Learning to design a minibinder against PAI 1

The target is the bacterial protease synthase and sporulation negative regulatory protein PAI 1.

Target sequence: MVREATKGDSVKLAALSIKVWLDTYAREGIKAEYAEYVLSTFTATYFLEILDKINYRVFVSEEQEVIQGYVMVNLESHYQTSSDGFEVEKLYVDNTFKGKGLGRKLLNEVENQLGNKYWLYTWVENESNGFYEHLGLRRIGLLIFEFAGASIENNVYQSAHT

Starting binder sequence: MTIDELRQELERQVEEAGLSDEARERMYKLVEEFIKFALKPMDGQMFIGGLTDEQLDRLFQRLIDAFDRQIEKAKREDQ

Structure prediction before any mutation:
């Protein structure tokens, strides 16, 4: 079942985010720097603050008090102009529930509640590119992060609705 | 390559560069900023997990190359 998140979910959201991150990036185990990163980044306080902001909307997929995944939307974040739609900032699904179409269900709820034009980005090397392409989202450009002469390139996708 | 192996390689470059104590300390702080940057885009949107070692190796090699340029800059400034 998909519902809007409440402040009471903040601890579960933090824990889920840590689990999803570690499952993705700590493939050979959890070193100190991975542990420090996730514990300082994904906190209950972070989610409490997000849920207080009027421009943020968060929906959860939940069964029997288990949060299986969530989607986080920033209604004021636009790719180039507001006509590009709002940003889906995070779409995190616990690997335990992989293969149940939860990402699609969460994005469908975003469309039903908020509107059918949105954008997102993901690292060009991320397997999620295939997921978004399978959903029919259009690749519309790049978003590049730069630091000290290095860059990290992201594909930008937009929902396919007219 | 892992984040720990990346850190070790960058720290090795600092150790081998022959920098003054002040420059070495600055470069060790920069190692931490490089590690932080390497982790940032991996905090992105994930529906399906998993990256291959080859994908991470390509990213980390670019970071190693960029850090080497910072080392060369630090050597010139140490003159």
């Amino acid at each position: 079942m998909v519902r809007e998140a409440t402040k009471g979910d903040s601890v579960k959201l933090a824990a889920l985010s840590i689990k999803v991150w570690l499952d993705t990036y700590a493939r050979e185990g959890i070193k100190a720097e991975y542990a420090e990163y996730v514990l300082s980044t994904f906190t209950a306080t972070y989610f409490l603050e997000i849920l207080d902001k009027i421009n943020y909307r968060v929906f959860v997929s939940e069964e029997q008090e288990v949060i299986q995944g969530y989607v986080m939307v920033n209604l004021e974040s636009h790719y180039q102009t507001s006509s590009d739609g709002f940003e889906v900032e995070k779409l995190y699904v616990d690997n335990t529930f992989k293969g149940k179409g939860l990402g699609r269900k969460l994005l469908n709820e975003v469309e039903n509640q908020l509107g059918n034009k949105y954008w997102l980005y993901t690292w060009v090397e991320n397997e999620s590119n295939g997921f978004y392409e399978h959903l029919g989202l259009r690749r519309i450009g790049l978003l590049i992060f730069e630091f000290a002469g290095a860059s990290i390139e992201n594909n930008v996708y937009q929902s396919a609705h007219t | 390559m892992t984040i720990d192996e990346l850190r070790q390689e960058l720290e090795r470059q600092v150790e081998e560069a022959g920098l003054s104590d002040e420059a070495r300390e600055r470069m060790y702080k920069l190692v931490e900023e490089f590690i932080k940057f390497a982790l940032k885009p991996m905090d992105g949107q994930m529906f399906i997990g998993g990256l291959t070692d080859e994908q991470l190796d390509r990213l980390f090699q670019r970071l190693i190359d960029a850090f080497d340029r910072q080392i060369e800059k630090a050597k010139r400034e140490d003159q």

All structures and binding outcomes here are computed predictions, not measurements.

Compare the F34W/F37D mutant with the starting binder, our parent sequence: which is predicted to bind more tightly? The parent is. Its Phe34 rests against the target's Phe147 and Ala148, and its Phe37 covers a hydrophobic patch that includes the target's Phe145, Phe147 and Ile152. The mutant cannot be placed reliably, so its contacts are unknown. A charged aspartate probably suits this patch poorly, though the bulkier tryptophan may share the blame.

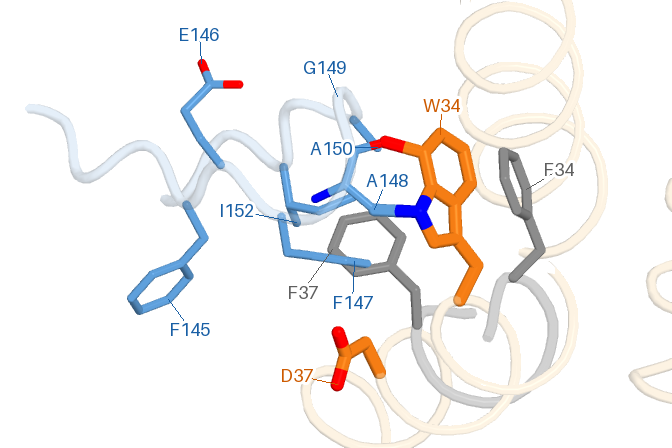
F37D and F34W near the target's Phe145, Phe147 and Ile152, with old side chains gray, new ones orange and target residues blue. The close-ups each come from a single predicted structure, whose polar contacts are dashed; only those that persist from model to model count as bonds in the text.

Is R7L with F37V predicted to favour binding or disfavour it? It disfavours it. Leucine cannot reproduce the salt bridge from the binder's Arg7 to the target's Glu33, and valine offers the hydrophobic patch much less surface than phenylalanine. Either loss could matter, but again there is no trustworthy model of the complex to inspect.

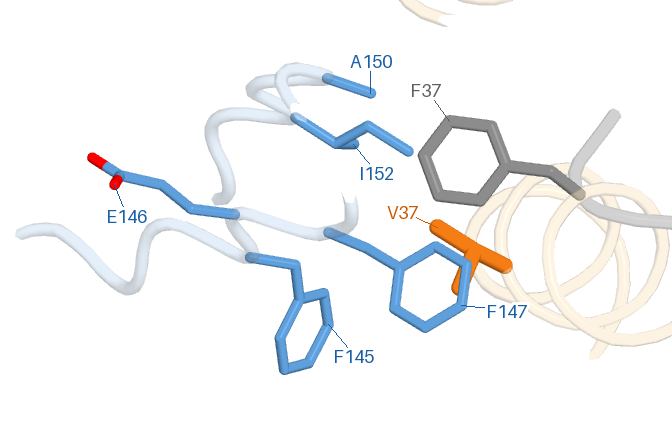
F37V beside the target's Phe145, Phe147 and Ile152.

Is D43Y with G50Q expected to improve binding, or is it a liability? Neither; it looks neutral, and the parent stays. The binder's residue 43 trades backbone hydrogen bonds with the target's Lys90 and Tyr92 for packing against Tyr37. In the binder's loop, Gly50 makes little contact, whereas Gln50 reaches the target's Asp23, Arg27 and Glu127. The gains and losses may cancel.

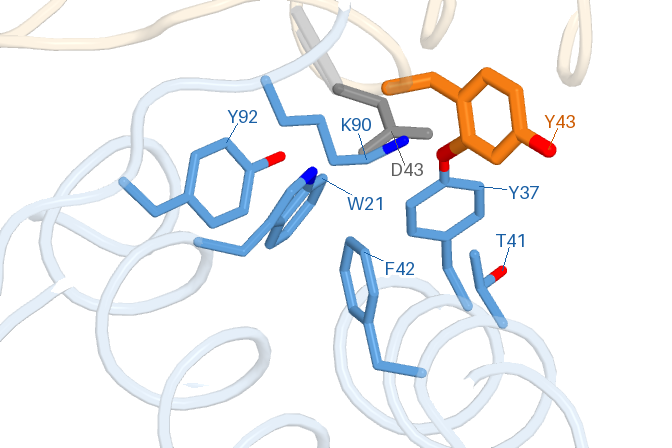
D43Y among the target's Trp21, Tyr37, Lys90 and Tyr92.

True or false: T52S with L59F would cost the binder some predicted binding. False; it gains, and this mutant becomes the parent sequence. The binder's residue 52 only grazes the target in either form. Its Phe59 meets the target's Trp123 and Ile152, as leucine did, but an aromatic ring may fit the tryptophan more fully. The binder's loop also gains contacts with the target's Asn126 and Glu127, so either replacement could be responsible.

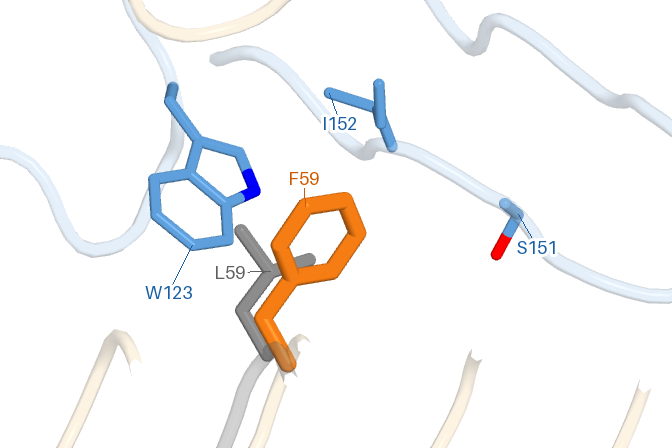
L59F next to the target's Trp123 and Ile152.

Would you call the P41M/D53P/Q55E mutant a gain or a loss for predicted binding? Seemingly a large gain, and it is the new parent sequence. The binder's Pro41 touched the target's Trp123 and Ile152, while Met41 lies against Phe145. D53P removes a negative charge near the target's Glu28, plausibly easing repulsion, and sets proline against Arg27. The binder's residue 55 moves its hydrogen bond from the backbone of the target's Glu125 to that of Glu127, despite the like charge there.

The whole binder also shifts. In the new arrangement, its Met46 nestles among the target's Val20, Trp21, Thr24, Tyr25 and Tyr92, and its Asp43 hydrogen-bonds to that tryptophan. No single replacement can take the credit.

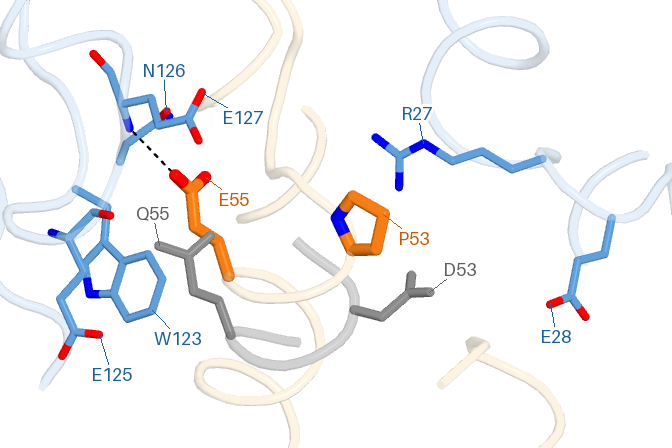
Q55E and D53P near the target's Arg27, Glu28, Glu125 and Glu127.

Set the I35Y/A66V/Q70D mutant beside the parent sequence: which should bind more tightly? The parent, by prediction. The binder's residue 35 stays at the fringe, and its Val66 adds the target's Ala148 to an existing contact with Ala150. Its Asp70, however, loses the hydrogen bond that glutamine made to the Ala148 backbone. That might contribute, but contacts change elsewhere too, leaving the cause uncertain.

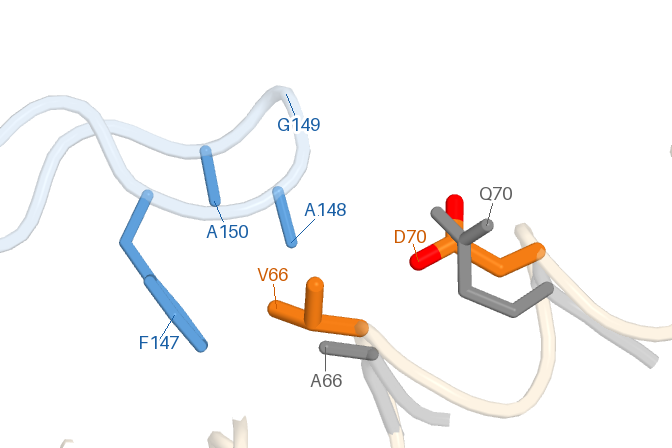
A66V and Q70D beside the target's Ala148, Gly149 and Ala150.

Do M46L, I48N and R62K together favour or disfavour modelled binding? Neither, it seems, so none is kept. The binder's Leu46 has the same partners as methionine, as befits a similar hydrophobic side chain. Its residue 48 leaves the target's Phe131 for hydrogen bonds with Tyr121, Thr122 and Tyr132. Its Lys62 touches the target's Ile152 but gives up arginine's salt bridge to Glu125, perhaps offsetting those new bonds.

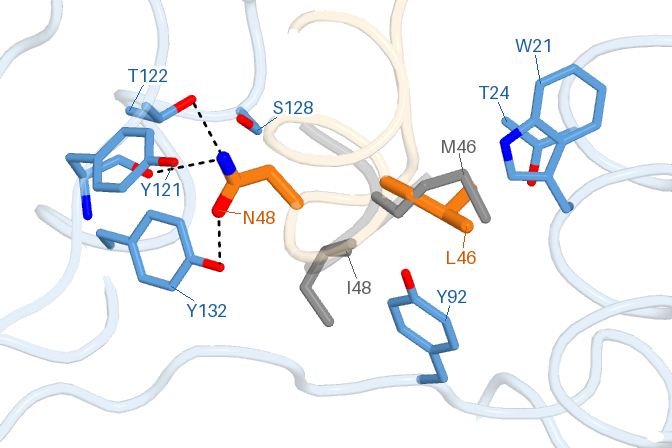
M46L and I48N with the target's Trp21, Tyr92, Thr122 and Tyr132.

Does M46V with F59H improve computed binding, or is it a liability? It's a liability. The binder's Val46 abandons the pocket around the target's Trp21 and Tyr25 for the strand from Val88 to Leu91. A short, branched side chain may be unable to fill methionine's place. The binder's His59 still meets the target's Trp123 and Ile152, though its more polar ring could suit them less well.

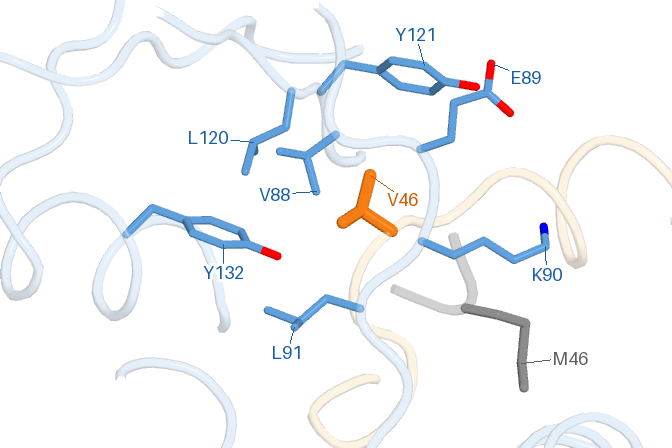
M46V near the target's Val88 to Leu91, with the old binder laid onto the new pose.

True or false: E33Q with Q70M would weaken predicted binding. False; binding is retained, and the parent is unchanged. The binder's residue 33 leans on the target's Phe147 with or without its charge. Its Met70 cannot make glutamine's hydrogen bond to the target's Ala148 backbone, which suggests that this bond is dispensable and does not alone explain the setback with I35Y/A66V/Q70D.

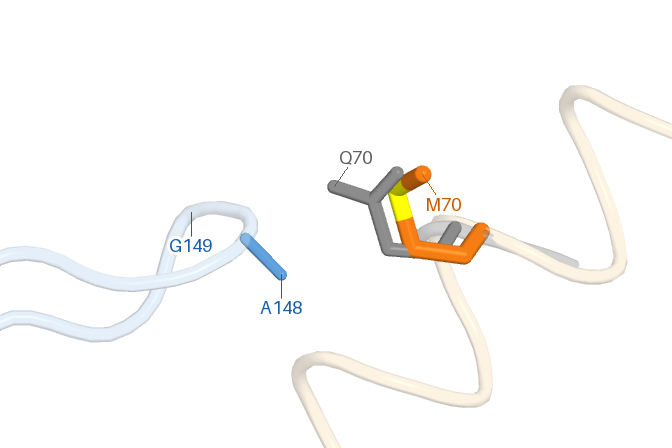
Q70M beside the target's Ala148 and Gly149.

In your view, is the F37V/R62Y mutant a predicted gain or loss for binding? Seemingly a loss. The binder's Val37 keeps the target's Phe147 but no longer reaches Phe145 or Ile152. Its residue 62 exchanges the target's Trp123 and the Glu125 salt bridge for Ala150 and a hydrogen bond to the Ser151 backbone. Both mutants carrying F37V fare worse, hinting that valine is too small, although it is never tested alone.

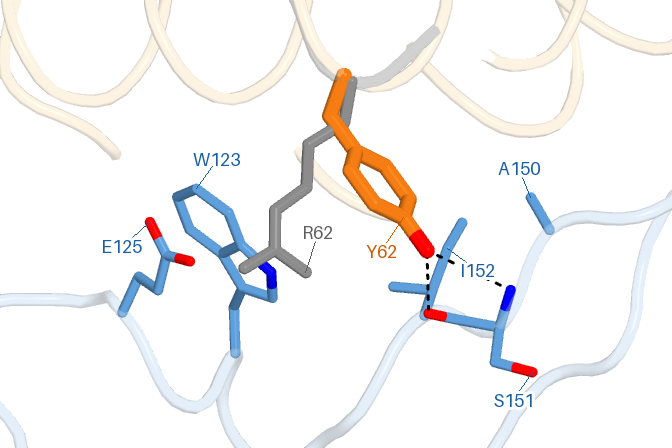
R62Y among the target's Trp123, Glu125, Ala150 and Ser151.

Which is expected to hold the target more tightly, the M46P/I48H/E55Q mutant or the parent sequence? The parent is. The binder's Pro46 leaves the pocket for the target's Lys90 and Leu91, and proline may also strain the end of its helix. The binder's His48 adds the target's Leu91 and Val93 to its Phe131 contact, while its Gln55 returns to the target's Glu125. Losing the pocket is a plausible cause, as with valine.

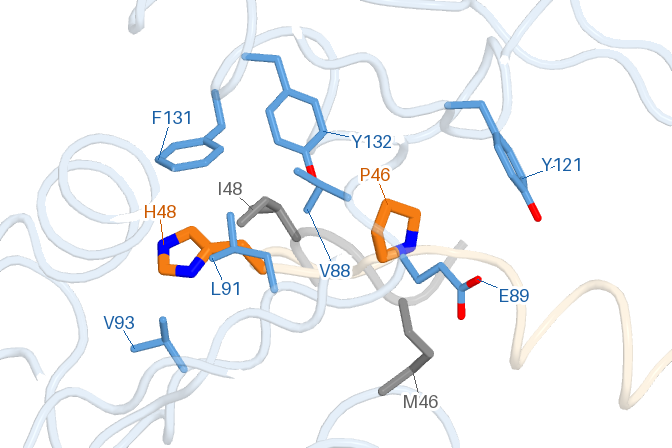
M46P and I48H near the target's Leu91, Val93 and Phe131, with the old binder laid onto the new pose.

Are M41L, G44L and F47I together predicted to favour binding or disfavour it? Neither, apparently, and the parent stays. The binder's Leu41 keeps methionine's contact with the target's Phe145, and its Leu44 joins in where glycine offered almost nothing. Its Ile47 retains only the target's Tyr132, whereas Phe47 also met Val88, Glu89, Lys90 and Leu120. New hydrophobic packing may make up for what is lost.

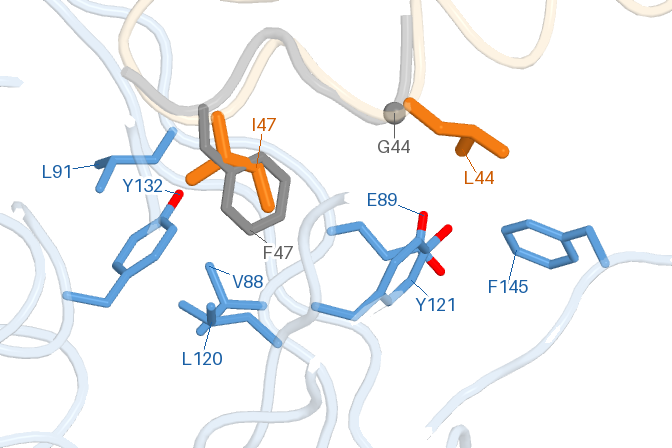
F47I and G44L with the target's Val88, Leu120, Tyr132 and Phe145.

Does the F37I/M46H/F59Y combination improve modelled binding, or is it a liability? It's a severe liability. The binder's Ile37, like valine, reaches only the target's Phe147, and its His46 merely brushes the target's Tyr25. Its Tyr59 keeps phenylalanine's partners. Weakening two hydrophobic anchors at once could explain the size of the drop.

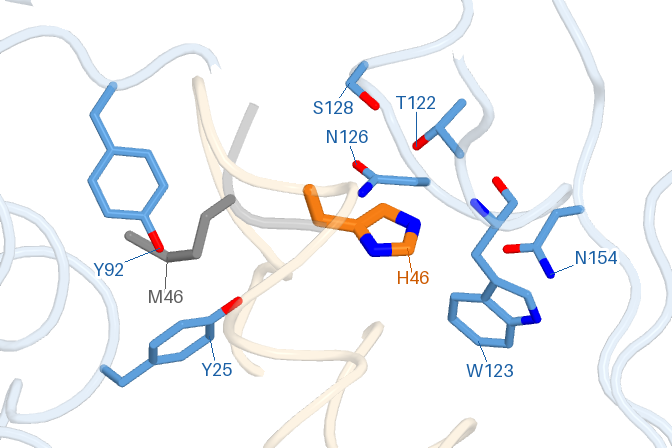
M46H near the target's Tyr25, Tyr92 and Trp123.

True or false: S52E with E55L would cost some computed binding. False; it holds about level, and neither replacement is kept. The binder's Leu55 still touches the target's Asn126 but sheds both the hydrogen bond and the like-charge pairing with Glu127. Meanwhile the binder's residue 52, previously peripheral, brings a negative charge near that same glutamate, so the repulsion may simply have moved.

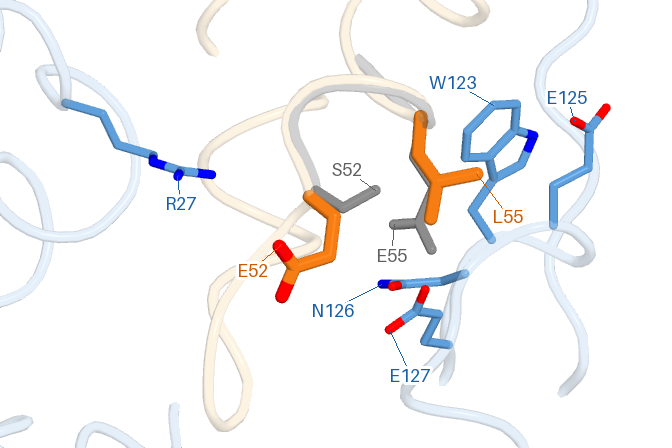
E55L and S52E beside the target's Arg27, Asn126 and Glu127.

Would you judge the Q45N/I48N mutant a gain or a loss for predicted binding? Seemingly a gain, and both replacements are kept. The binder's shorter Asn45 preserves hydrogen bonds to the target's Thr122, Asn126 and Trp123 backbone, while losing the one to Asn154. Its Asn48 lies against the target's Phe131, as isoleucine did, without the hydrogen bonds seen in the earlier I48N mutant. These contacts do not explain the improvement.

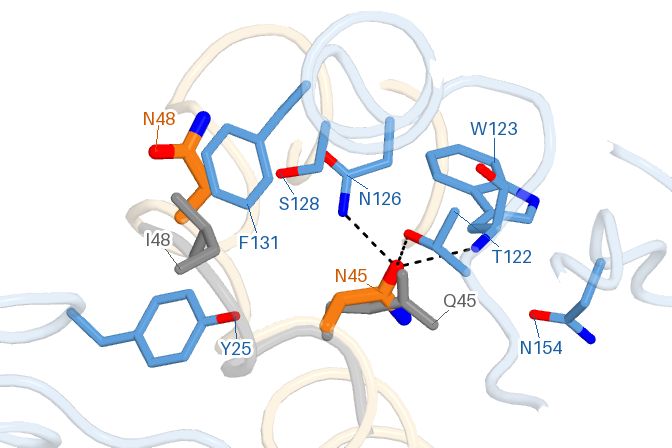
Q45N and I48N among the target's Thr122, Trp123, Asn126 and Phe131.

This mutant is the best design overall, predicted to bind far better than the start. It carries P41M, Q45N, I48N, T52S, D53P, Q55E and L59F.

Final binder sequence: MTIDELRQELERQVEEAGLSDEARERMYKLVEEFIKFALKMMDGNMFNGGLSPEELDRFFQRLIDAFDRQIEKAKREDQ

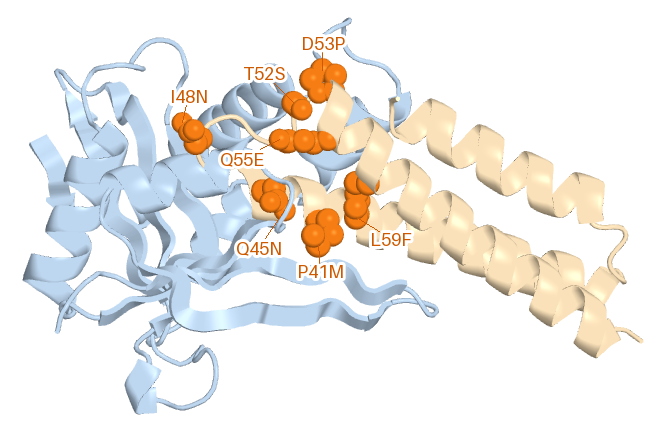
The final complex, with the target pale blue, the binder pale orange and side chains that differ from the start as orange spheres.

The predictions favour a binder built on large hydrophobic side chains, although every replacement was judged alongside others. They prefer phenylalanine at binder position 37, spanning the target's Phe145, Phe147 and Ile152, with the binder's Phe34 and a methionine or leucine at 41 on the same patch. Binder position 46 does best as methionine or leucine, in the pocket by the target's Trp21 and Tyr25, and position 59 as phenylalanine, against the target's Trp123. The binder's Phe47 packs broadly, though isoleucine is tolerated in one combination.

Around this core, the favoured design has an amide at binder position 45 for hydrogen bonds, proline in place of an acid at 53, and arginines at 7, 58 and 62 facing the target's Glu33 and Glu125. Binder positions 33, 48, 52, 55 and 70 appear more forgiving. The predictions argue against aspartate, valine or isoleucine at 37, and against valine, proline or histidine at 46, all of which seem to leave hydrophobic target surface poorly covered.